# Nanobody substitutions against a LysR family regulator

The target is a LysR family transcriptional regulator from Bacillaceae.

Target sequence: MNFDQMEHIVTVANEKSITKAADKLYISTSGLSQSITQLEMELGIKIFNRSKKNITPTFEGEIVISTASTILKNINEMNNKLSYYKNDNELHLKIYIAPTFFYPLQEFMVKFHLEKKKSNF

Starting nanobody sequence: QVQLAETGGGLVQPGGARTLSCAASESILSMDYLGWYRQAPGKPRELVAEIKRDGTLEYGDSLKGRFTISRDNAANTVNLQMNNLAPEDTALYYCNADYFTLAEDLEYWGQGTQVTVSS

Predicted complex (target, then binder):
Amino acid sequence: MNFDQMEHIVTVANEKSITKAADKLYISTSGLSQSITQLEMELGIKIFNRSKKNITPTFEGEIVISTASTILKNINEMNNKLSYYKNDNELHLKIYIAPTFFYPLQEFMVKFHLEKKKSNF
Amino acid sequence: QVQLAETGGGLVQPGGARTLSCAASESILSMDYLGWYRQAPGKPRELVAEIKRDGTLEYGDSLKGRFTISRDNAANTVNLQMNNLAPEDTALYYCNADYFTLAEDLEYWGQGTQVTVSS
Repeated sequence: MNFDQMEHIVTVANEKSITKAADKLYISTSGLSQSITQLEMELGIKIFNRSKKNITPTFEGEIVISTASTILKNINEMNNKLSYYKNDNELHLKIYIAPTFFYPLQEFMVKFHLEKKKSNF
Repeated sequence: QVQLAETGGGLVQPGGARTLSCAASESILSMDYLGWYRQAPGKPRELVAEIKRDGTLEYGDSLKGRFTISRDNAANTVNLQMNNLAPEDTALYYCNADYFTLAEDLEYWGQGTQVTVSS
């Protein structure tokens, strides 16, 4: 199982529509269906029930979808933490190159406070 | 692509028995339908037996009791036990697996194995 397949099954579960999920993922409906089919055959289970009205997870599918959602959430949290450390390093570099005069120091502390507010978002 | 390979065909005496086996290249656990069909010369292909995902069995007309379908999940095979064979059972026997995707129905067929019941 790979991260694309995790994103595919989670997106289909959220949208409850292969057409809407395929549009959101910028792939064809046949491509999305084939991706899910390959995963189902690999796992030896069916993740979704086919229905005229709705796409619904199977019992086994809920386990796979829930696990995939948690993995994707953890990856996003990791990326957010790495982005925070990068931004914090940029703030430290700005502080390091600031002037050292004591009257400009008050003005520097105001600039530092304003720039820190900006970079936190 | 699922590939299906039948074995167990050949010549058999009237009243005899034979077991056909179908090996799959992919897991049979995901399949919606697993089954055996047969085709005698000049006749249409007909259902012999099938297993649905929920374990429900279906047999062709008048074949229940003589023929038994089963699956072996460990061996990844679907098997057909045929008893009390008659010349009318002479046919090419095909393994079949059906899978219903979100977008389309997929059908997989073997090459077939010949069963010949001597007269």

Every structure and binding outcome here is a computational prediction, and none comes from an assay.

## T101I

Suppose the nanobody carries T101I in CDR3 (numbering sequentially along each chain). Does it become a poorer binder? Yes, it is predicted to. Isoleucine trades threonine's hydroxyl for extra hydrocarbon, but neither this candidate nor the starting design has a reliable docked position, so contacts cannot explain the drop. The starting design remains the parent, the best design so far.

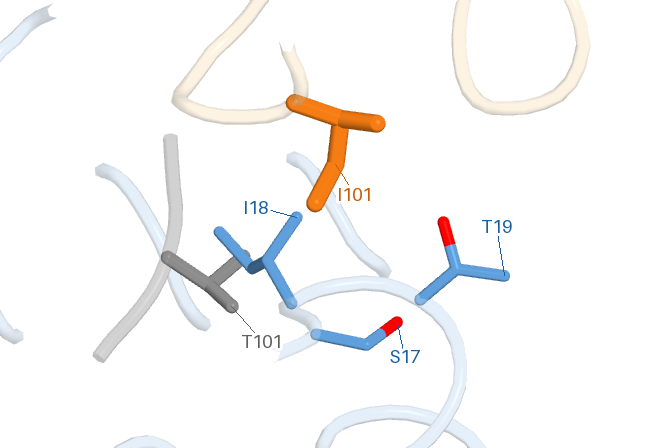
T101I near target S17, I18 and T19, with the old binder laid onto the new pose; the old side chain is gray, the new one orange and the target's residues blue. The close-ups each come from a single predicted structure, whose polar contacts are dashed; the text counts only contacts that most of the models share.

## E26L, D32N, Y99A and D105A

Do E26L and D32N in CDR1, with Y99A and D105A in CDR3, help or harm binding? The prediction is that they harm it. The set removes three negative charges and an aromatic ring. With no settled pose, the cause is unclear, and the parent stays.

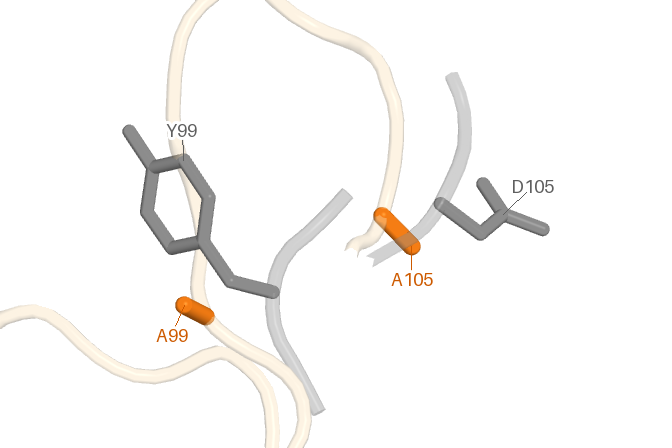
Y99A and D105A, with the old binder laid onto the new pose and no target residue close enough to draw.

## F100Y

Is it true that F100Y leaves binding unaffected? No, predicted binding drops. The substitution adds only a hydroxyl to a CDR3 ring, and there is no trustworthy interface to show why that matters. F100 is retained.

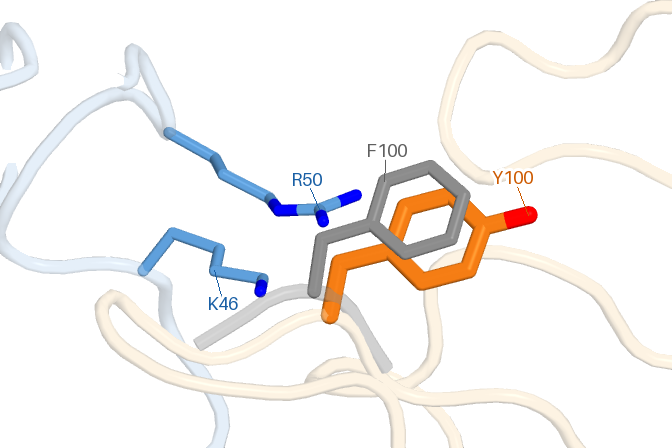
F100Y with target K46 and R50.

## S27V, M31Q, D32Y and Y99F

Does a candidate with S27V, M31Q, D32Y and Y99F gain or lose affinity against the parent? It loses predicted affinity. Three substitutions reshape CDR1, and the fourth strips a hydroxyl from CDR3. Placement on the target remains uncertain, and the set is discarded.

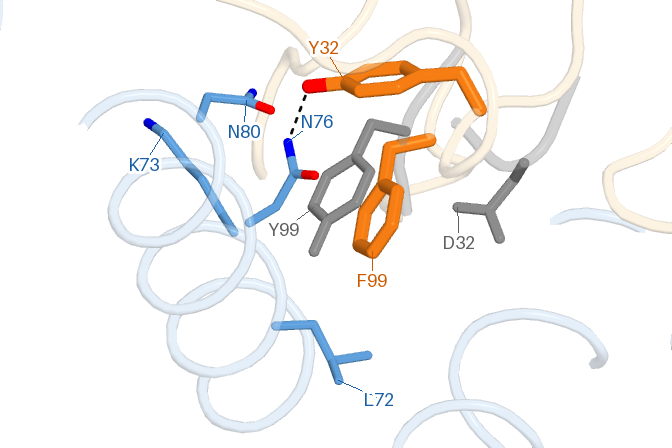
Y99F and D32Y near target L72, K73, N76 and N80, with the old binder laid onto the new pose.

## T101S

Is the T101S candidate a stronger or weaker binder than the parent? Weaker, as modelled. Serine keeps the hydroxyl and gives up a methyl group. Both a larger and a smaller side chain have now fared worse than threonine, though without a dependable pose to say why. T101 stays.

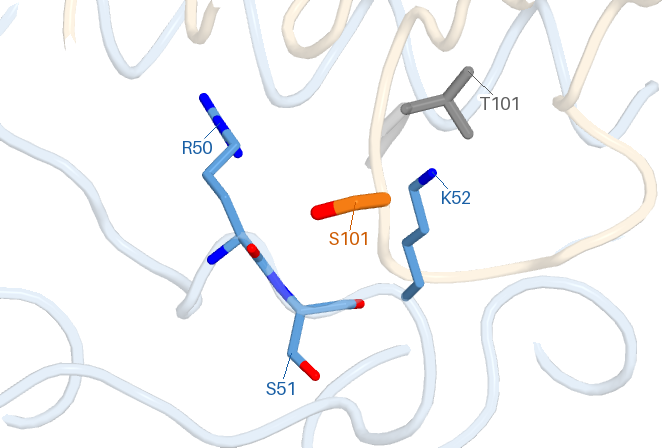
T101S near target R50, S51 and K52, with the old binder laid onto the new pose.

## D32N, R53L, T101G and L106Y

Suppose D32N, R53L, T101G and L106Y are all present. Is this a poorer binder? Yes, in the prediction. CDR1 and CDR2 each lose a charge, while CDR3 gains a flexible glycine and an aromatic ring. No clear binding mode emerges to explain the result, and none is kept.

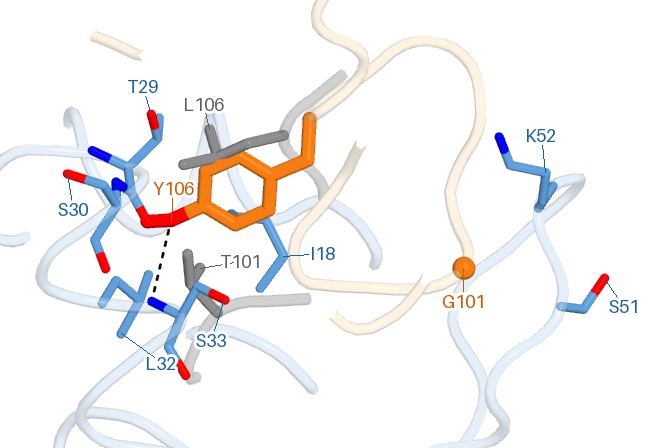
T101G and L106Y near target residues including I18, T29 and S33, with the old binder laid onto the new pose.

## Y99F, E104D, D105E and Y108D

Do Y99F, E104D, D105E and Y108D help or harm? They harm computed binding. In and around CDR3, two acids exchange lengths, one tyrosine loses its hydroxyl and another becomes an acid. The pose is still unresolved, so the parent carries on with no culprit identified.

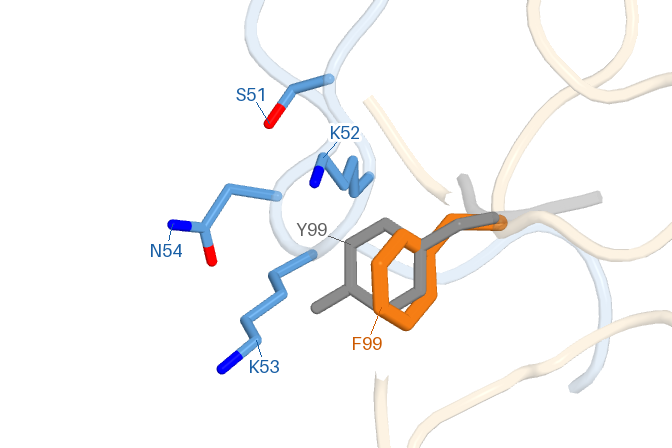
Y99F near target S51, K52, K53 and N54, with the old binder laid onto the new pose.

## R53F

Would R53F leave binding as it is? No, binding is expected to fall. A flexible, positive CDR2 side chain becomes a rigid, nonpolar one, but there are no reliable contacts to compare. The arginine stays.

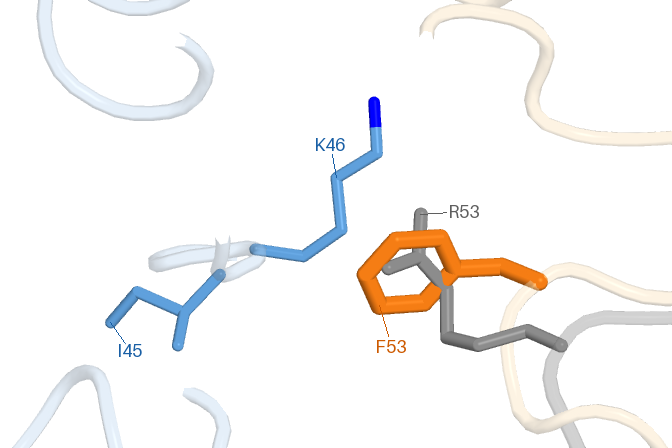
R53F with target I45 and K46.

## L102K

Does the L102K candidate gain or lose affinity? It is predicted to lose it. Lysine puts a charge where CDR3 had a branched hydrocarbon. Neither version docks convincingly, which leaves the reason open, and leucine is kept.

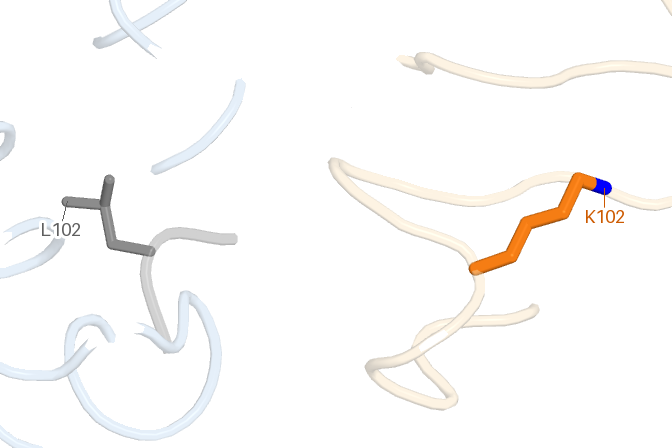
L102K, with the old binder laid onto the new pose and no target residue within drawing range.

## A103V

Is the A103V candidate stronger or weaker than the parent? It is predicted to be stronger, and it becomes the new parent. With alanine there was no settled pose. Now there is one, with V103 in CDR3 resting against I18 and S33 in the target's helices. Valine's two extra methyl groups plausibly cover a surface that alanine is too short to reach.

The pose also shows what the neighbours do. The binder's L102 nestles among target I18, I36, F48 and R50, and its Y99 lies across target T37, M41 and K46.

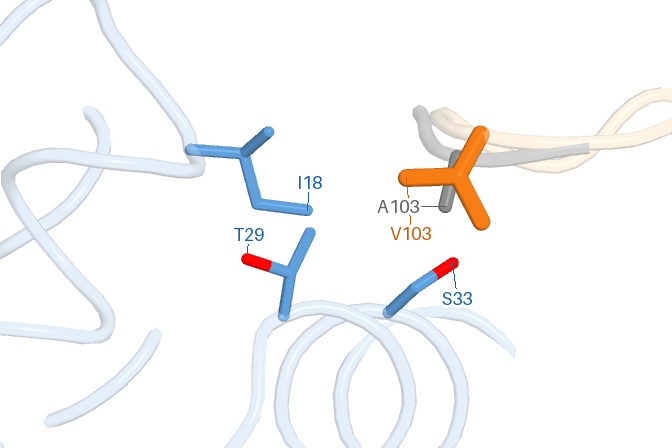
A103V with target I18, T29 and S33.

## S30N, T101S, L102R and Y108R

Suppose this parent takes on S30N, T101S, L102R and Y108R. Does it bind more poorly? Yes, far more poorly by prediction, and the pose dissolves.

In the parent, S30 sits against target G44 and I45 and makes a backbone hydrogen bond to K46. The binder's T101 leans on target T37, and its Y108 only grazes target M41. Putting arginine into the largely hydrophobic site around L102 is a plausible cause, but four simultaneous substitutions cannot establish that. All are dropped.

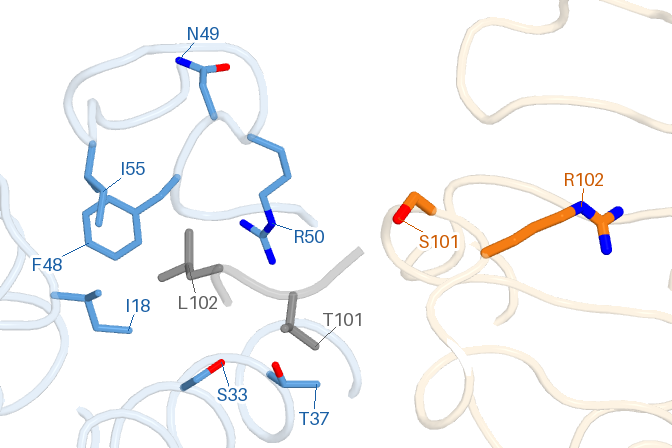
L102R and T101S near target residues including I18, T37, F48 and R50, with the variant laid onto the earlier design's pose.

## Y99R

Does Y99R help or harm? It does severe harm to predicted binding and is rejected. The parent's tyrosine packs against target T37, M41 and K46 and hydrogen-bonds to E40, whereas the arginine candidate has no reliable pose. Arginine could in principle pair with E40, so the result suggests that a polar partner is not enough without the ring's broad packing surface.

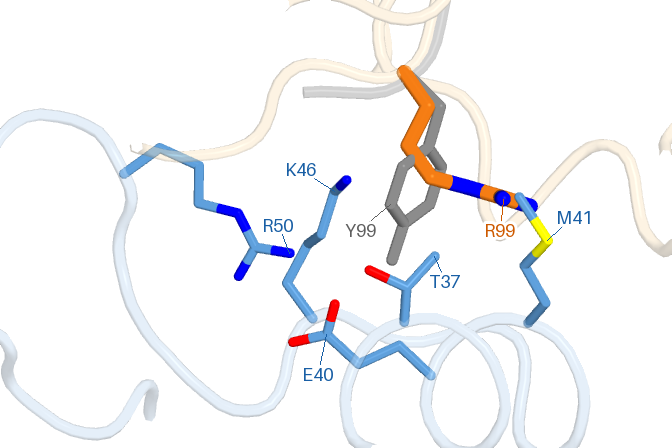
Y99R near target T37, E40, M41, K46 and R50, with the variant laid onto the earlier design's pose.

## L29D, S30R, L102F and V103A

Is it true that L29D, S30R, L102F and V103A leave binding unchanged? No, modelled binding falls sharply, and the parent stands. Two charges arrive where the binder's L29 and S30 met the target loop at G44. In CDR3, a bulkier ring replaces the leucine beside target I36 and F48, and the valine that brought a defined pose is undone. That reversal may be enough to explain why the pose disappears, so phenylalanine cannot be judged separately.

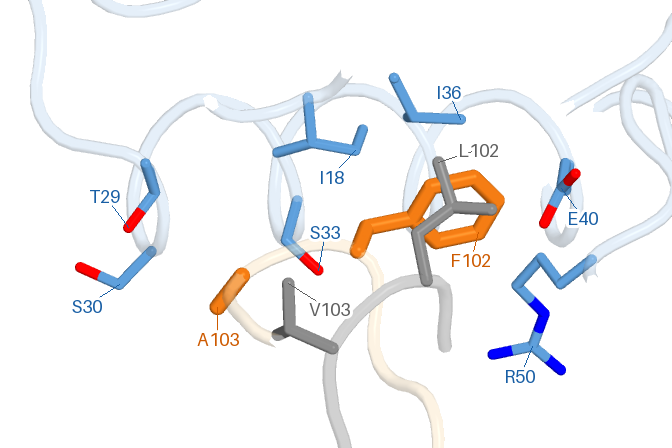
L102F and V103A with target residues including I18, S33, I36 and R50.

## Y99T

Does the Y99T candidate gain or lose affinity? It loses a great deal of predicted affinity, along with its defined pose. Threonine has a hydroxyl, but is probably too short to reach target E40 while covering T37, M41 and K46. Like the arginine result, this points to tyrosine's shape, a flat ring with a polar tip. Y99 stays.

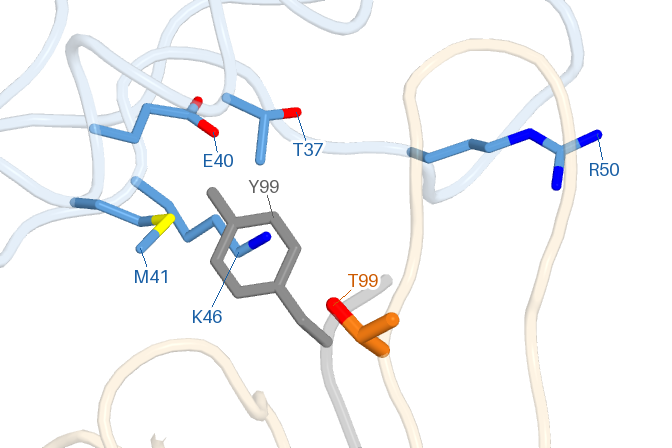
Y99T with target T37, E40, M41, K46 and R50.

## S30V

Is the S30V candidate a stronger or weaker binder? Stronger, according to the prediction, and it takes over as parent. Valine in CDR1 keeps serine's contacts with target G44 and I45 and adds M41. The backbone hydrogen bond to target K46 goes, as does the contact between binder L29 and target G44. Nonpolar packing against methionine and isoleucine appears to outweigh those losses.

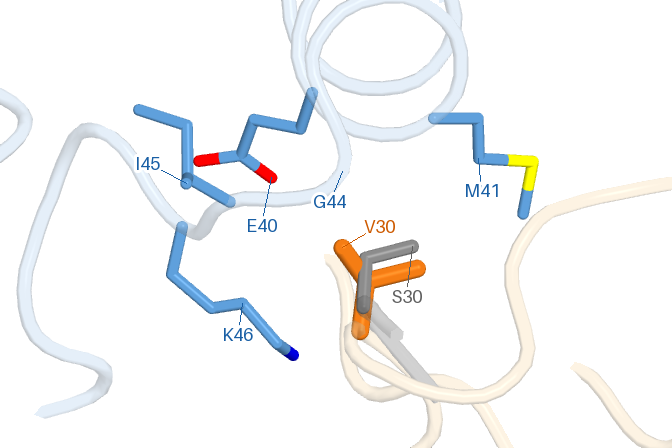
S30V with target E40, M41, G44, I45 and K46.

## L102N

Suppose L102N is added. Is the result a poorer binder? Yes, a much poorer one in the model. Leucine fits among target I18, I36, F48 and R50, while the asparagine candidate has no dependable pose. The two side chains are similar in size, so the likely problem is burying a polar amide among mostly greasy neighbours. The parent keeps L102.

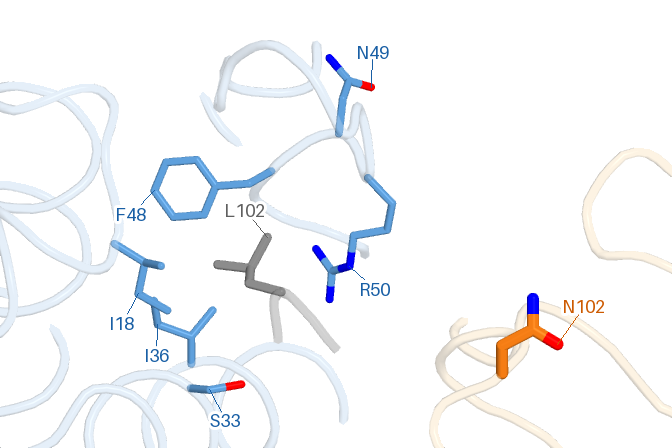
L102N near target residues including I18, I36, F48 and R50, with the variant laid onto the earlier design's pose.

## Y33K, K52E, D98K and F100L

Do Y33K, K52E, D98K and F100L help or harm? Together they help predicted binding, and all four are kept. Binder positions 33 (CDR1), 52 (CDR2) and 98 (CDR3) make no consistent contact with the target before or after. F100 made backbone hydrogen bonds to target K46 and R50, and L100 retains only the one to K46. These contacts do not explain the gain. Loop shape or charge distribution might, but no single substitution can be credited.

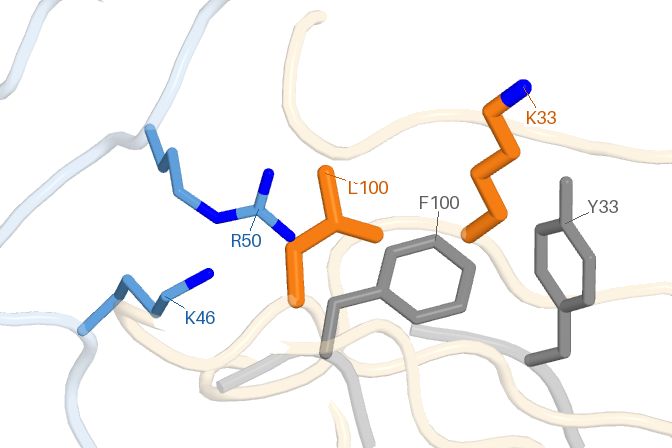
F100L and Y33K with target K46 and R50.

## The resulting design

That candidate is the best overall. It carries S30V, Y33K, K52E, D98K, F100L and A103V, has a confidently modelled interface, and is predicted to bind far better than the starting nanobody.

Final sequence: QVQLAETGGGLVQPGGARTLSCAASESILVMDKLGWYRQAPGKPRELVAEIERDGTLEYGDSLKGRFTISRDNAANTVNLQMNNLAPEDTALYYCNAKYLTLVEDLEYWGQGTQVTVSS

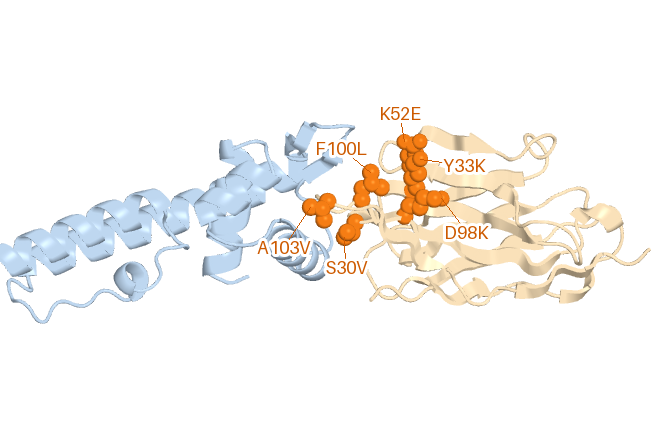
The whole final complex, with the target pale blue, the binder pale orange and the side chains that differ from the start as orange spheres.

## What this target wants from a binder

The predictions favor an interface led by CDR3, with branched hydrophobic side chains at its tip. The binder's L102 fills the site formed by target I18, I36, F48 and I55, and V103 covers target I18, T29 and S33. Position 99 favors tyrosine, which packs on target T37, M41 and K46 and hydrogen-bonds to T37 and E40. In CDR1, a small nonpolar residue at 30 suits target M41, G44 and I45.

Polar contacts surround this core, though their individual value is less well tested. Binder D32 forms a salt bridge with target K46, and binder D105 with target R50. The binder's L100 makes a backbone hydrogen bond to K46, and its T101 and E104 do so to R50, with T101 also bonding to target S33. At the edges, binder E26 packs on M41, S27 bonds to the backbone of G44, and R53 rests against K46.

The predictions argue most clearly against a polar or charged residue at 102, arginine or threonine at 99, and shrinking 103 back to alanine.